The target is shikimate kinase from an unclassified member of the Elusimicrobiota.

Target sequence: MKNIYLIGFMGSGKTTAGRALAKRLGLRFADTDLLAQKLTGFSAADFIKKSGLKAWRKTERSVFKTTARSGGRVIALGGGIMPTKALRPVFRKSGITVYLKCGETGLFKRLAKDPTGRPLLGGGPGKAKLAIARLLKKRSPYYEKADFKLDTQGLTPAQAAAKIEKMVRGYYGNHPDK

Starting minibinder sequence: MSLELLYEALEIFLEADKMLENGEDPEEQMQRLQEIMLKAAENGDEERAGMVLDLMYWIDFEEENQ

Predicted structure:
């Protein structure tokens, strides 16, 4: 029985789509960032303030490896867990990966929203747009190696979950209701 | 305030990224990002704190792979 890993940038909807997907498939749901917070008793911010970023990243990776030892879950991966060459064997042995991708413009709109919910557009944030483009360029090769990819722009969590279910049906044969 | 902090964080990220390409140590930039991340978290802006944390993850990851 294999896990379904959701990977992607912050704001790609991994947690919300992951909960909806787990419900559709009758699987349990886990989020490695939330699990790390529960196990340590600290938010990521508080832990990093106390112990540093490298210690927090080690904690997240430990939670991931432990969770990956058992199957039957939809798992949203925290941003500190990159599907690198070193971690690919863990992913391949324990499940399939789905990249929830967002284009440069979509990611900028999600990240730069005004607190009132209105998107902030204009020429002033030119360096911000460049920074997002560089982030995407550098990180996308790791995510693009996922088993499946879904552009989440314009999708609700329920719509994303339905599309992911359709993509993964052949790999996870736990749907027969006996 | 949160949007202005986000733009500042993205500019610091660009600076750090260029420093890494030049073999320079972006430790000061990482400290500045951490301060912004913590400020956003203290103000209850969890989404933007998480966004800045993603920038910090990338810098730390890039350093590991040099």
């Amino acid at each position: 029985m294999k896990n379904i890993y959701l990977i992607g940038f912050m704001g790609s909807g991994k947690t919300t789509a992951g909960r909806a997907l787990a419900k559709r498939l009758g699987l349990r749901f886990a989020d490695t960032d939330l699990l790390a917070q529960k196990l340590t008793g600290f938010s990521a911010a508080d832990f990093i303030k106390k112990s540093g970023l490298k210690a927090w990243r080690k904690t997240e990776r430990s939670v991931f490896k432990t969770t990956a030892r058992s199957g039957g879950r939809v798992i949203a991966l925290g941003g500190g867990i990159m599907p690198t060459k070193a971690l690919r064997p863990v992913f391949r042995k324990s499940g399939i990966t789905v990249y929830l991708k967002c284009g440069e413009t979509g990611l900028f709109k999600r990240l730069a929203k005004d607190p009132t919910g209105r998107p902030l557009l204009g020429g002033g944030p030119g360096k911000a747009k460049l920074a997002i483009a560089r982030l995407l360029k550098k990180r996308s090769p790791y995510y693009e190696k996922a088993d499946f990819k879904l552009d989440t722009q314009g999708l609700t969590p329920a719509q994303a979950a339905a599309k992911i279910e359709k993509m993964v049906r052949g790999y996870y044969g736990n749907h027969p209701d006996k | 305030m949160s949007l202005e902090l986000l733009y500042e964080a993205l500019e610091i990220f660009l600076e750090a990224d260029k420093m890494l390409e030049n073999g320079e140590d972006p430790e000061e930039q990482m400290q500045r990002l951490q301060e912004i991340m913590l400020k956003a978290a203290e103000n209850g802006d969890e989404e933007r704190a998480g966004m800045v944390l993603d920038l910090m993850y990338w810098i730390d990851f890039e350093e590991e792979n040099q």

All structures and effects on binding described here are inferred by computation, and none has been observed experimentally.

## Candidate 1: position 6

The starting design is the initial template, the best design so far against which each candidate is compared. The first edit changes binder leucine 6 to isoleucine in helix 1, where the leucine rests against target Leu111. It is predicted to be neutral, and the template is unchanged. Ile6 meets the same residue, suggesting that either isomer can supply this hydrophobic contact.

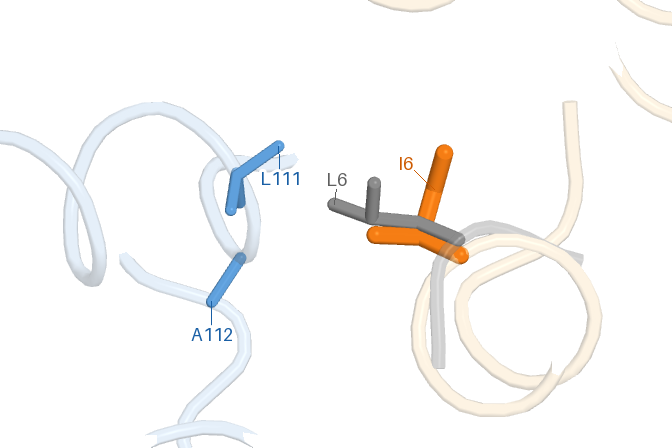
Leucine 6 to isoleucine is shown beside target Leu111 and Ala112, with the old side chain gray, the new one orange and target residues blue. The close-ups each come from a single predicted structure, whose polar contacts are dashed; the text follows the consensus of the predictions, so the two can differ.

## Candidate 2: position 13

Editing phenylalanine 13 to tyrosine adds a hydroxyl to a helix 1 ring that lies against target Leu135. The prediction is neutral, so Phe13 stays. The tyrosine preserves the contact, and binder Asp54 gains a salt bridge to target Arg139. The ring common to both residues probably does the useful work.

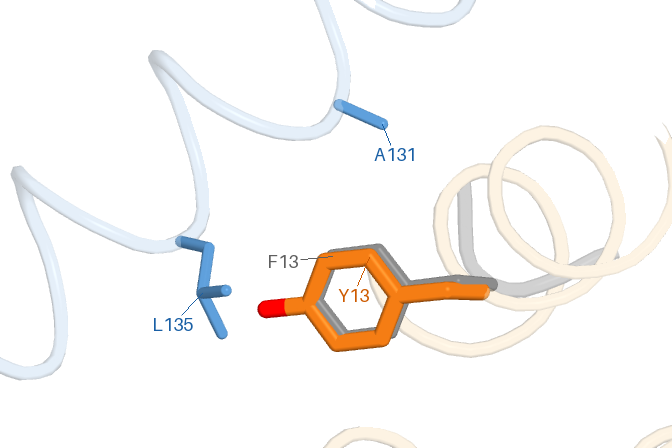
Phenylalanine 13 to tyrosine is shown with target Ala131 and Leu135.

## Candidate 3: position 3

Near the start of helix 1, binder Leu3 touches target Ala112 and Leu120. Changing leucine 3 to lysine is predicted to be neutral and is not carried forward. The lysine lies against target Asp114 instead, while binder Tyr7 loses target Pro125. This end of the helix appears able to exchange partners at little cost.

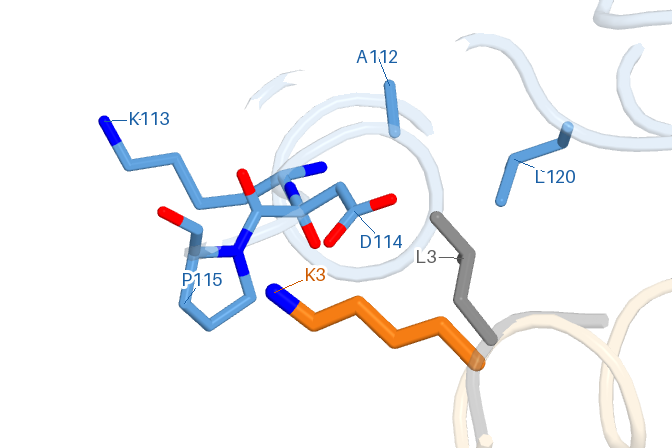
Leucine 3 to lysine is shown among target Ala112, Asp114 and Leu120.

## Candidate 4: position 56

In helix 3, methionine 56 to valine shortens a side chain that contacts target Leu53. The edit is predicted to be strongly deleterious, and the template retains methionine. Val56 still reaches target Leu53, but binder Asp60 loses its salt bridge to target Lys54. Valine branches close to the backbone and suits helices less well, so it may disturb the local geometry, although the contacts alone hardly explain so large a penalty.

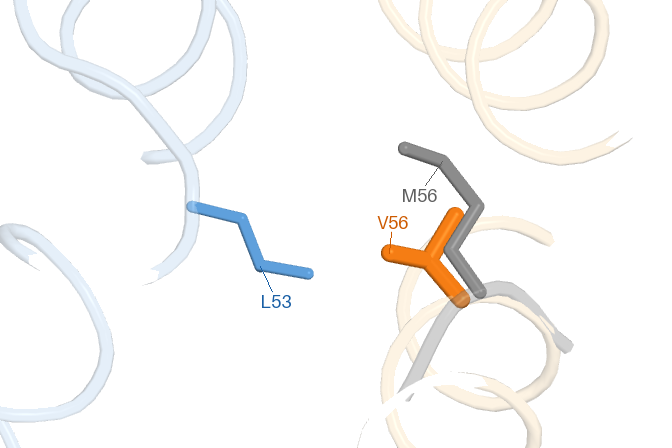
Methionine 56 to valine is shown next to target Leu53.

## Candidate 5: position 51

Binder Met51, also in helix 3, sits against target Met10 and Leu111. The edit of methionine 51 to valine has a neutral predicted effect and is set aside. Val51 keeps only Leu111, while binder Asp54 pairs with target Arg139. Either the Met10 contact is dispensable here or the new salt bridge offsets its loss.

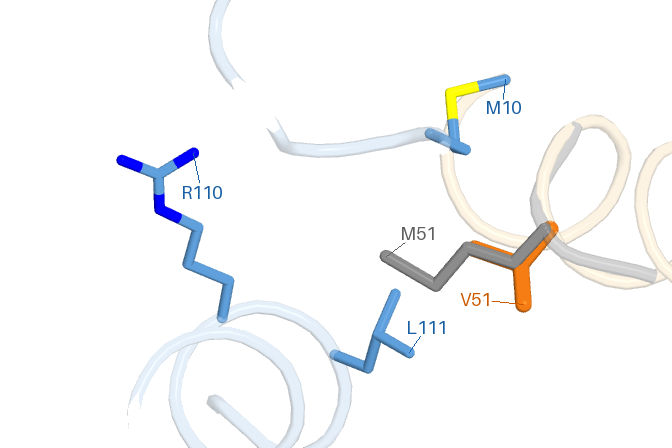
Methionine 51 to valine is shown with target Met10, Arg110 and Leu111.

## Candidate 6: positions 57 and 58

This candidate combines tyrosine 57 to leucine with tryptophan 58 to glutamine in helix 3. The tyrosine contacts target Leu53, Trp56, Arg57, Gly79 and Gly80 and hydrogen bonds to Trp56 and Glu60. The tryptophan covers target Leu135, Lys138, Arg139 and Tyr142. Together the edits are predicted to be neutral, and neither is kept.

Leu57 gives up target Trp56 and Glu60 but preserves the other contacts. Gln58 stays against target Leu135 and Lys138 and hydrogen bonds to Arg139. Elsewhere, binder Glu62 settles against target Lys138 and binder Met30 leaves target Leu53. The retained packing and new interactions may compensate for the missing rings.

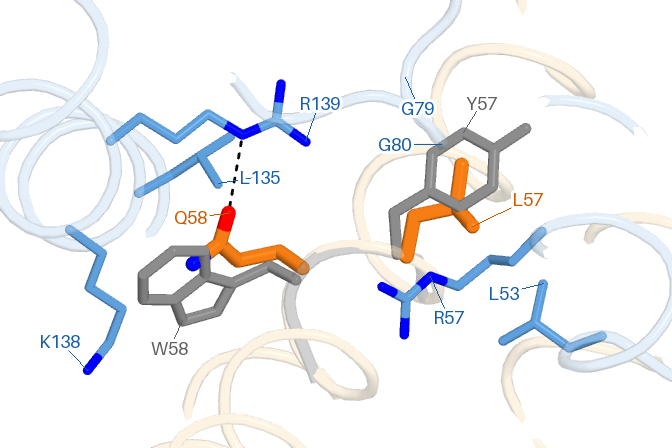
Tyrosine 57 to leucine and tryptophan 58 to glutamine are shown with target Leu53, Arg57, Leu135, Lys138 and Arg139.

## Candidate 7: position 3

Leucine 3 to serine places a small polar group where the binder meets target Ala112 and Leu120. The predicted effect is neutral, leaving the template as it is. Ser3 touches only Leu120, and binder Tyr7 separates from target Pro125. A large hydrophobic side chain therefore seems unnecessary at this position.

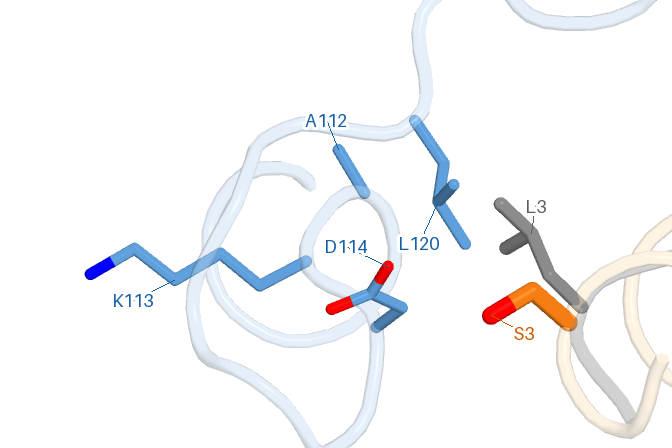
Leucine 3 to serine is shown near target Ala112, Lys113, Asp114 and Leu120.

## Candidate 8: position 3

With leucine 3 to tyrosine, an aromatic ring replaces the same neighbor of target Ala112 and Leu120. This too is predicted to be neutral and is not adopted. Tyr3 contacts target Asp114 and Leu120, while binder Tyr7 and Met30 lose target Pro125 and Leu53, respectively. Tolerance of charged, small and aromatic residues suggests that position 3 is peripheral.

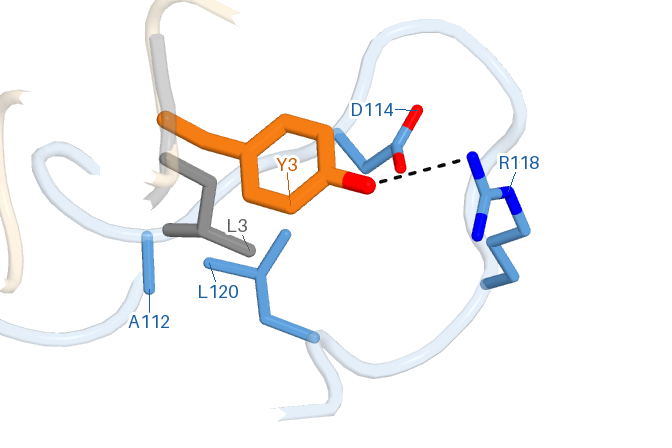
Leucine 3 to tyrosine is shown with target Ala112, Asp114, Arg118 and Leu120.

## Candidate 9: positions 58 and 64

Here tryptophan 58 to glutamine accompanies glutamate 64 to aspartate. In the template, Trp58 spans target Leu135, Lys138, Arg139 and Tyr142, and Glu64, near the end of helix 3, forms a salt bridge with target Arg57. The pair is predicted to be deleterious and is discarded.

Gln58 retains only Leu135 and Lys138, and Asp64 has no lasting partner. Binder Met30 and Tyr57 lose target Leu53 and Trp56, respectively, although binder Glu47, Asp54 and Asp60 gain interactions. Aspartate may be too short to reach Arg57. Since Gln58 is tolerated in candidate 6, suspicion falls on position 64, but neither edit is isolated.

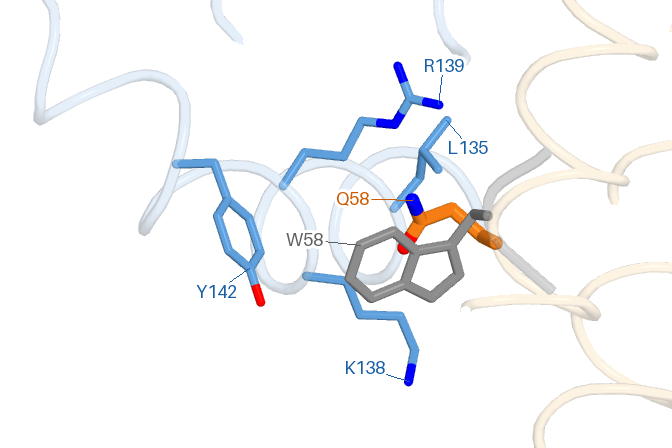
Tryptophan 58 to glutamine is shown against target Leu135, Lys138, Arg139 and Tyr142.

## Candidate 10: positions 6 and 7

The helix 1 edits leucine 6 to methionine and tyrosine 7 to glutamine are made together. The leucine contacts target Leu111, and the tyrosine contacts target Pro125 and Ala128. The combination is predicted to be neutral, so the template stands. Met6 maintains the Leu111 contact, whereas Gln7 shifts to target Leu121. That stretch of the target may offer alternative resting places of similar value.

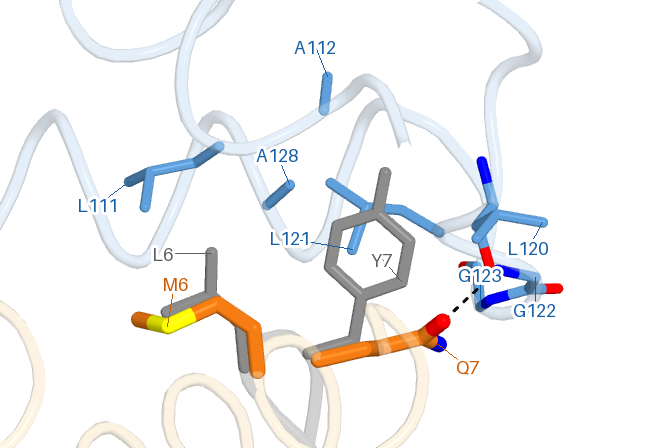
Leucine 6 to methionine and tyrosine 7 to glutamine are shown with target Leu111, Leu121 and Ala128.

## Candidate 11: position 64

Glutamate 64 to valine removes the binder carboxylate at this position, which pairs with target Arg57. A deleterious effect is predicted, and Glu64 remains. Val64 makes no persistent contact, and binder Tyr7 and Trp58 lose target Pro125 and Tyr142, respectively. New hydrogen bonds link binder Asp60 to target Arg57 and binder Glu63 to target Tyr142, apparently without making up the difference. Taken with candidate 9, this suggests that position 64 needs both the charge and the reach of glutamate.

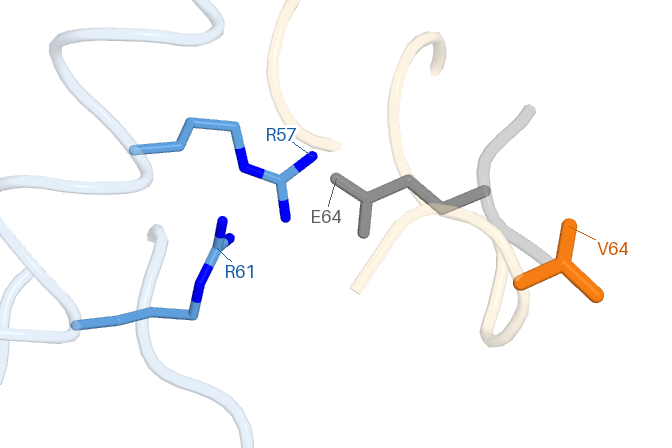
Glutamate 64 to valine is shown near target Arg57 and Arg61.

## Candidate 12: positions 56 and 61

Methionine 56 to valine is now paired with phenylalanine 61 to methionine in helix 3. Binder Met56 touches target Leu53, while binder Phe61 lies against target Met82, Thr84 and Tyr142. The prediction is strongly deleterious, and both edits are dropped.

Val56 keeps its partner, and Met61 contacts target Arg57, Gly80 and Met82. Binder Glu64 and Asn65 gain polar interactions with target Arg61 and Tyr142, respectively. However, binder Met30 and Tyr57 lose target Leu53, and the binder's own Leu53 loses target Ile48. Val56 carries a large penalty by itself and could account for the result, leaving the effect of Met61 unresolved.

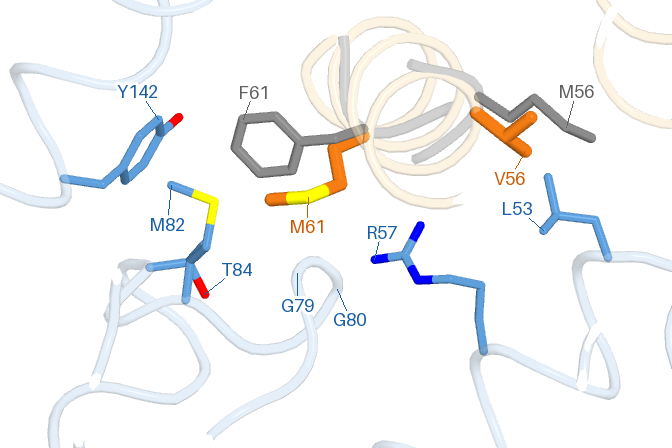
Methionine 56 to valine and phenylalanine 61 to methionine are shown with target Leu53, Arg57, Gly80, Met82, Thr84 and Tyr142.

## Candidate 13: position 34

In helix 2, glutamine 34 to serine trims a side chain that leans on target Ile48. The edit is predicted to be deleterious and is not retained. Ser34 only grazes Ile48, and binder Leu53 also loses contact with it. Although glutamine is polar, its methylene groups probably help cover this hydrophobic residue in a way that serine cannot.

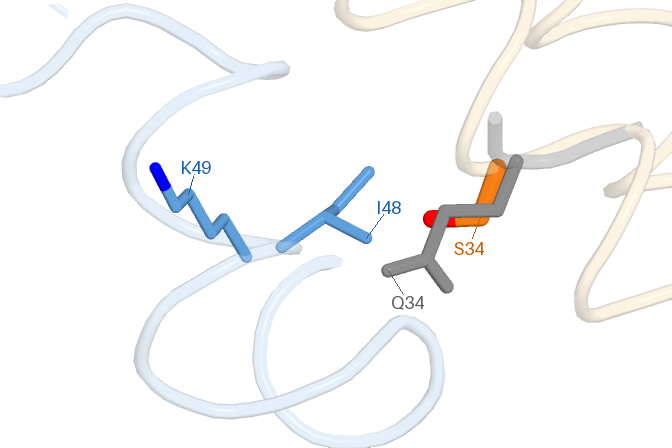
Glutamine 34 to serine is shown beside target Ile48 and Lys49.

## Candidate 14: position 54

Binder Asp54, in helix 3, hydrogen bonds to the backbone of target Met10. Changing aspartate 54 to tryptophan is predicted to be beneficial, and this candidate becomes the template. Trp54 fits against target Phe9, Met10, Gly79 and Arg139, bridging segments that are far apart in sequence. The broad indole ring probably fills space that aspartate leaves open. That packing appears to outweigh the loss of both the backbone hydrogen bond and the one between binder Tyr57 and target Glu60.

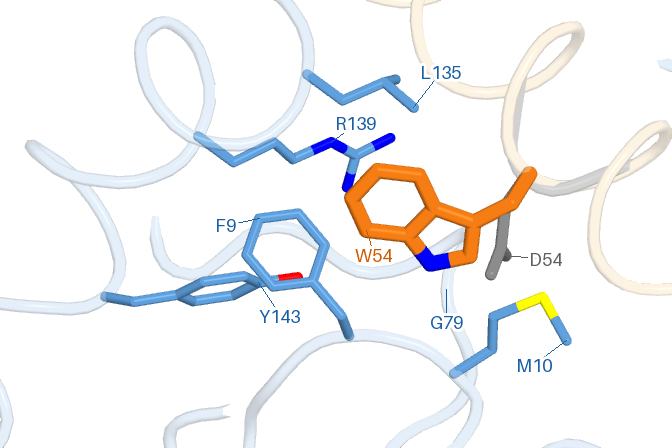
Aspartate 54 to tryptophan is shown among target Phe9, Met10, Gly79 and Arg139.

## Candidate 15: positions 34 and 48

On the Trp54 template, glutamine 34 to tyrosine is combined with arginine 48 to valine. Gln34 contacts target Ile48, and Arg48, in helix 3, hydrogen bonds to the backbone of target Leu111 and Lys113. These edits are predicted to be strongly deleterious, and neither enters the template.

Tyr34 reaches target Ile48 and Lys49, but Val48 has no stable contact. Binder Leu6 and Phe13 lose target Leu111 and Ala131, respectively, while binder Trp58 gains target Met82. Loss of the arginine's hold on the backbone is a plausible cause, though a cost from the bulky tyrosine cannot be excluded.

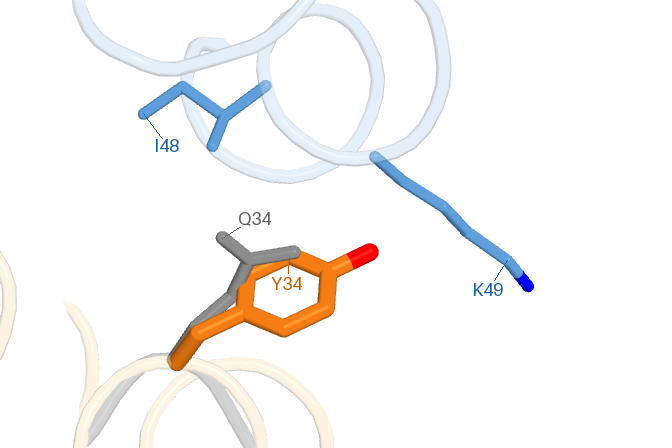
Glutamine 34 to tyrosine is shown with target Ile48 and Lys49.

## Candidate 16: positions 6 and 21

Leucine 6 to phenylalanine and glutamate 21 to arginine alter opposite ends of helix 1, where Leu6 touches target Leu111 and Glu21 forms a salt bridge with target Arg134. The pair is predicted to be beneficial, and both edits join Trp54 in the template.

Phe6 keeps the Leu111 contact, and binder Arg48 now also rests against that leucine. Arg21 replaces the salt bridge with a positive charge close to Arg134, which would ordinarily be unfavorable. Fuller packing around Leu111 may explain the gain, but the contacts offer no reason for a benefit from Arg21, and neither edit can be credited separately.

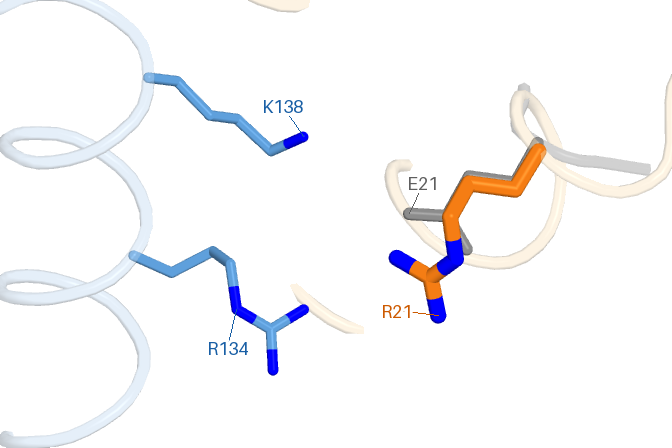
Glutamate 21 to arginine is shown near target Arg134 and Lys138.

## Candidate 17: position 55

Leucine 55 to tryptophan enlarges a helix 3 residue that only brushes target Leu135. The predicted effect is deleterious, so the template keeps leucine. Trp55 makes marginal contact with target Phe108, and binder Trp58 gains target Met82. Meanwhile, binder Tyr7 loses target Pro125 and Ala128, and binder Leu10 loses target Ala131. The large ring may displace helix 1 while adding little interface of its own.

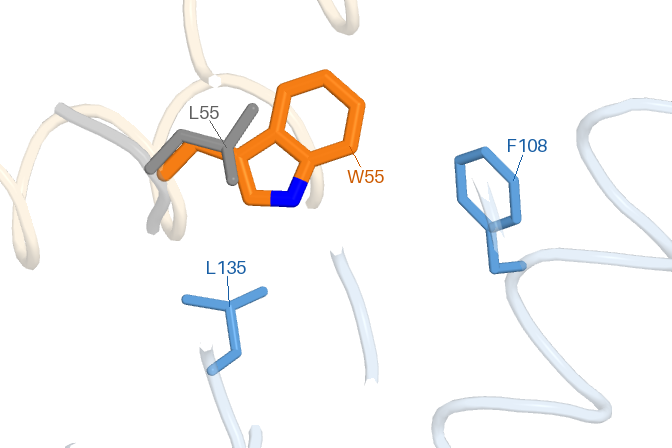
Leucine 55 to tryptophan is shown with target Phe108 and Leu135.

## The resulting design and the target's preferences

The best design overall is candidate 16, which carries leucine 6 to phenylalanine, glutamate 21 to arginine and aspartate 54 to tryptophan. Relative to the starting design, these edits together are predicted to be strongly beneficial, and the interface is modelled with confidence.

Final sequence: MSLELFYEALEIFLEADKMLRNGEDPEEQMQRLQEIMLKAAENGDEERAGMVLWLMYWIDFEEENQ

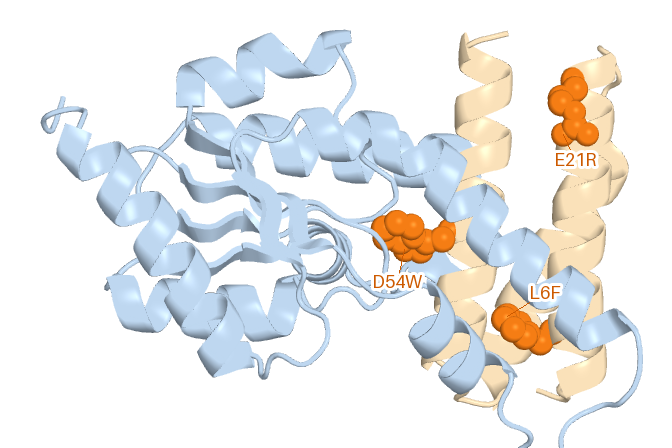
The final complex is shown with the target pale blue, the binder pale orange and the side chains that differ from the start as orange spheres.

The predictions favor a binder whose helix 3 carries the center of the interface. The clearest gain comes from tryptophan at position 54, a large aromatic residue facing target Phe9, Met10, Gly79 and Arg139. Along the same helix, methionine is preferred to valine at position 56, and a long acidic side chain at position 64 suits target Arg57. Binder Tyr57, Trp58 and Phe61 supply broad packing, although the first two can be replaced together by leucine and glutamine.

On either side, the predictions favor a residue at position 34 long enough to cover target Ile48, such as glutamine, and accept several hydrophobic residues at position 6 against target Leu111. Support for binder Phe6, Arg21 and the backbone-binding Arg48 comes only from paired edits. Position 3 is permissive, and positions 13 and 51 tolerate the conservative edits tried. The changes to avoid are valine at position 56, shortening at positions 34 and 64, tryptophan at position 55, and the combination of tyrosine at position 34 with valine at position 48.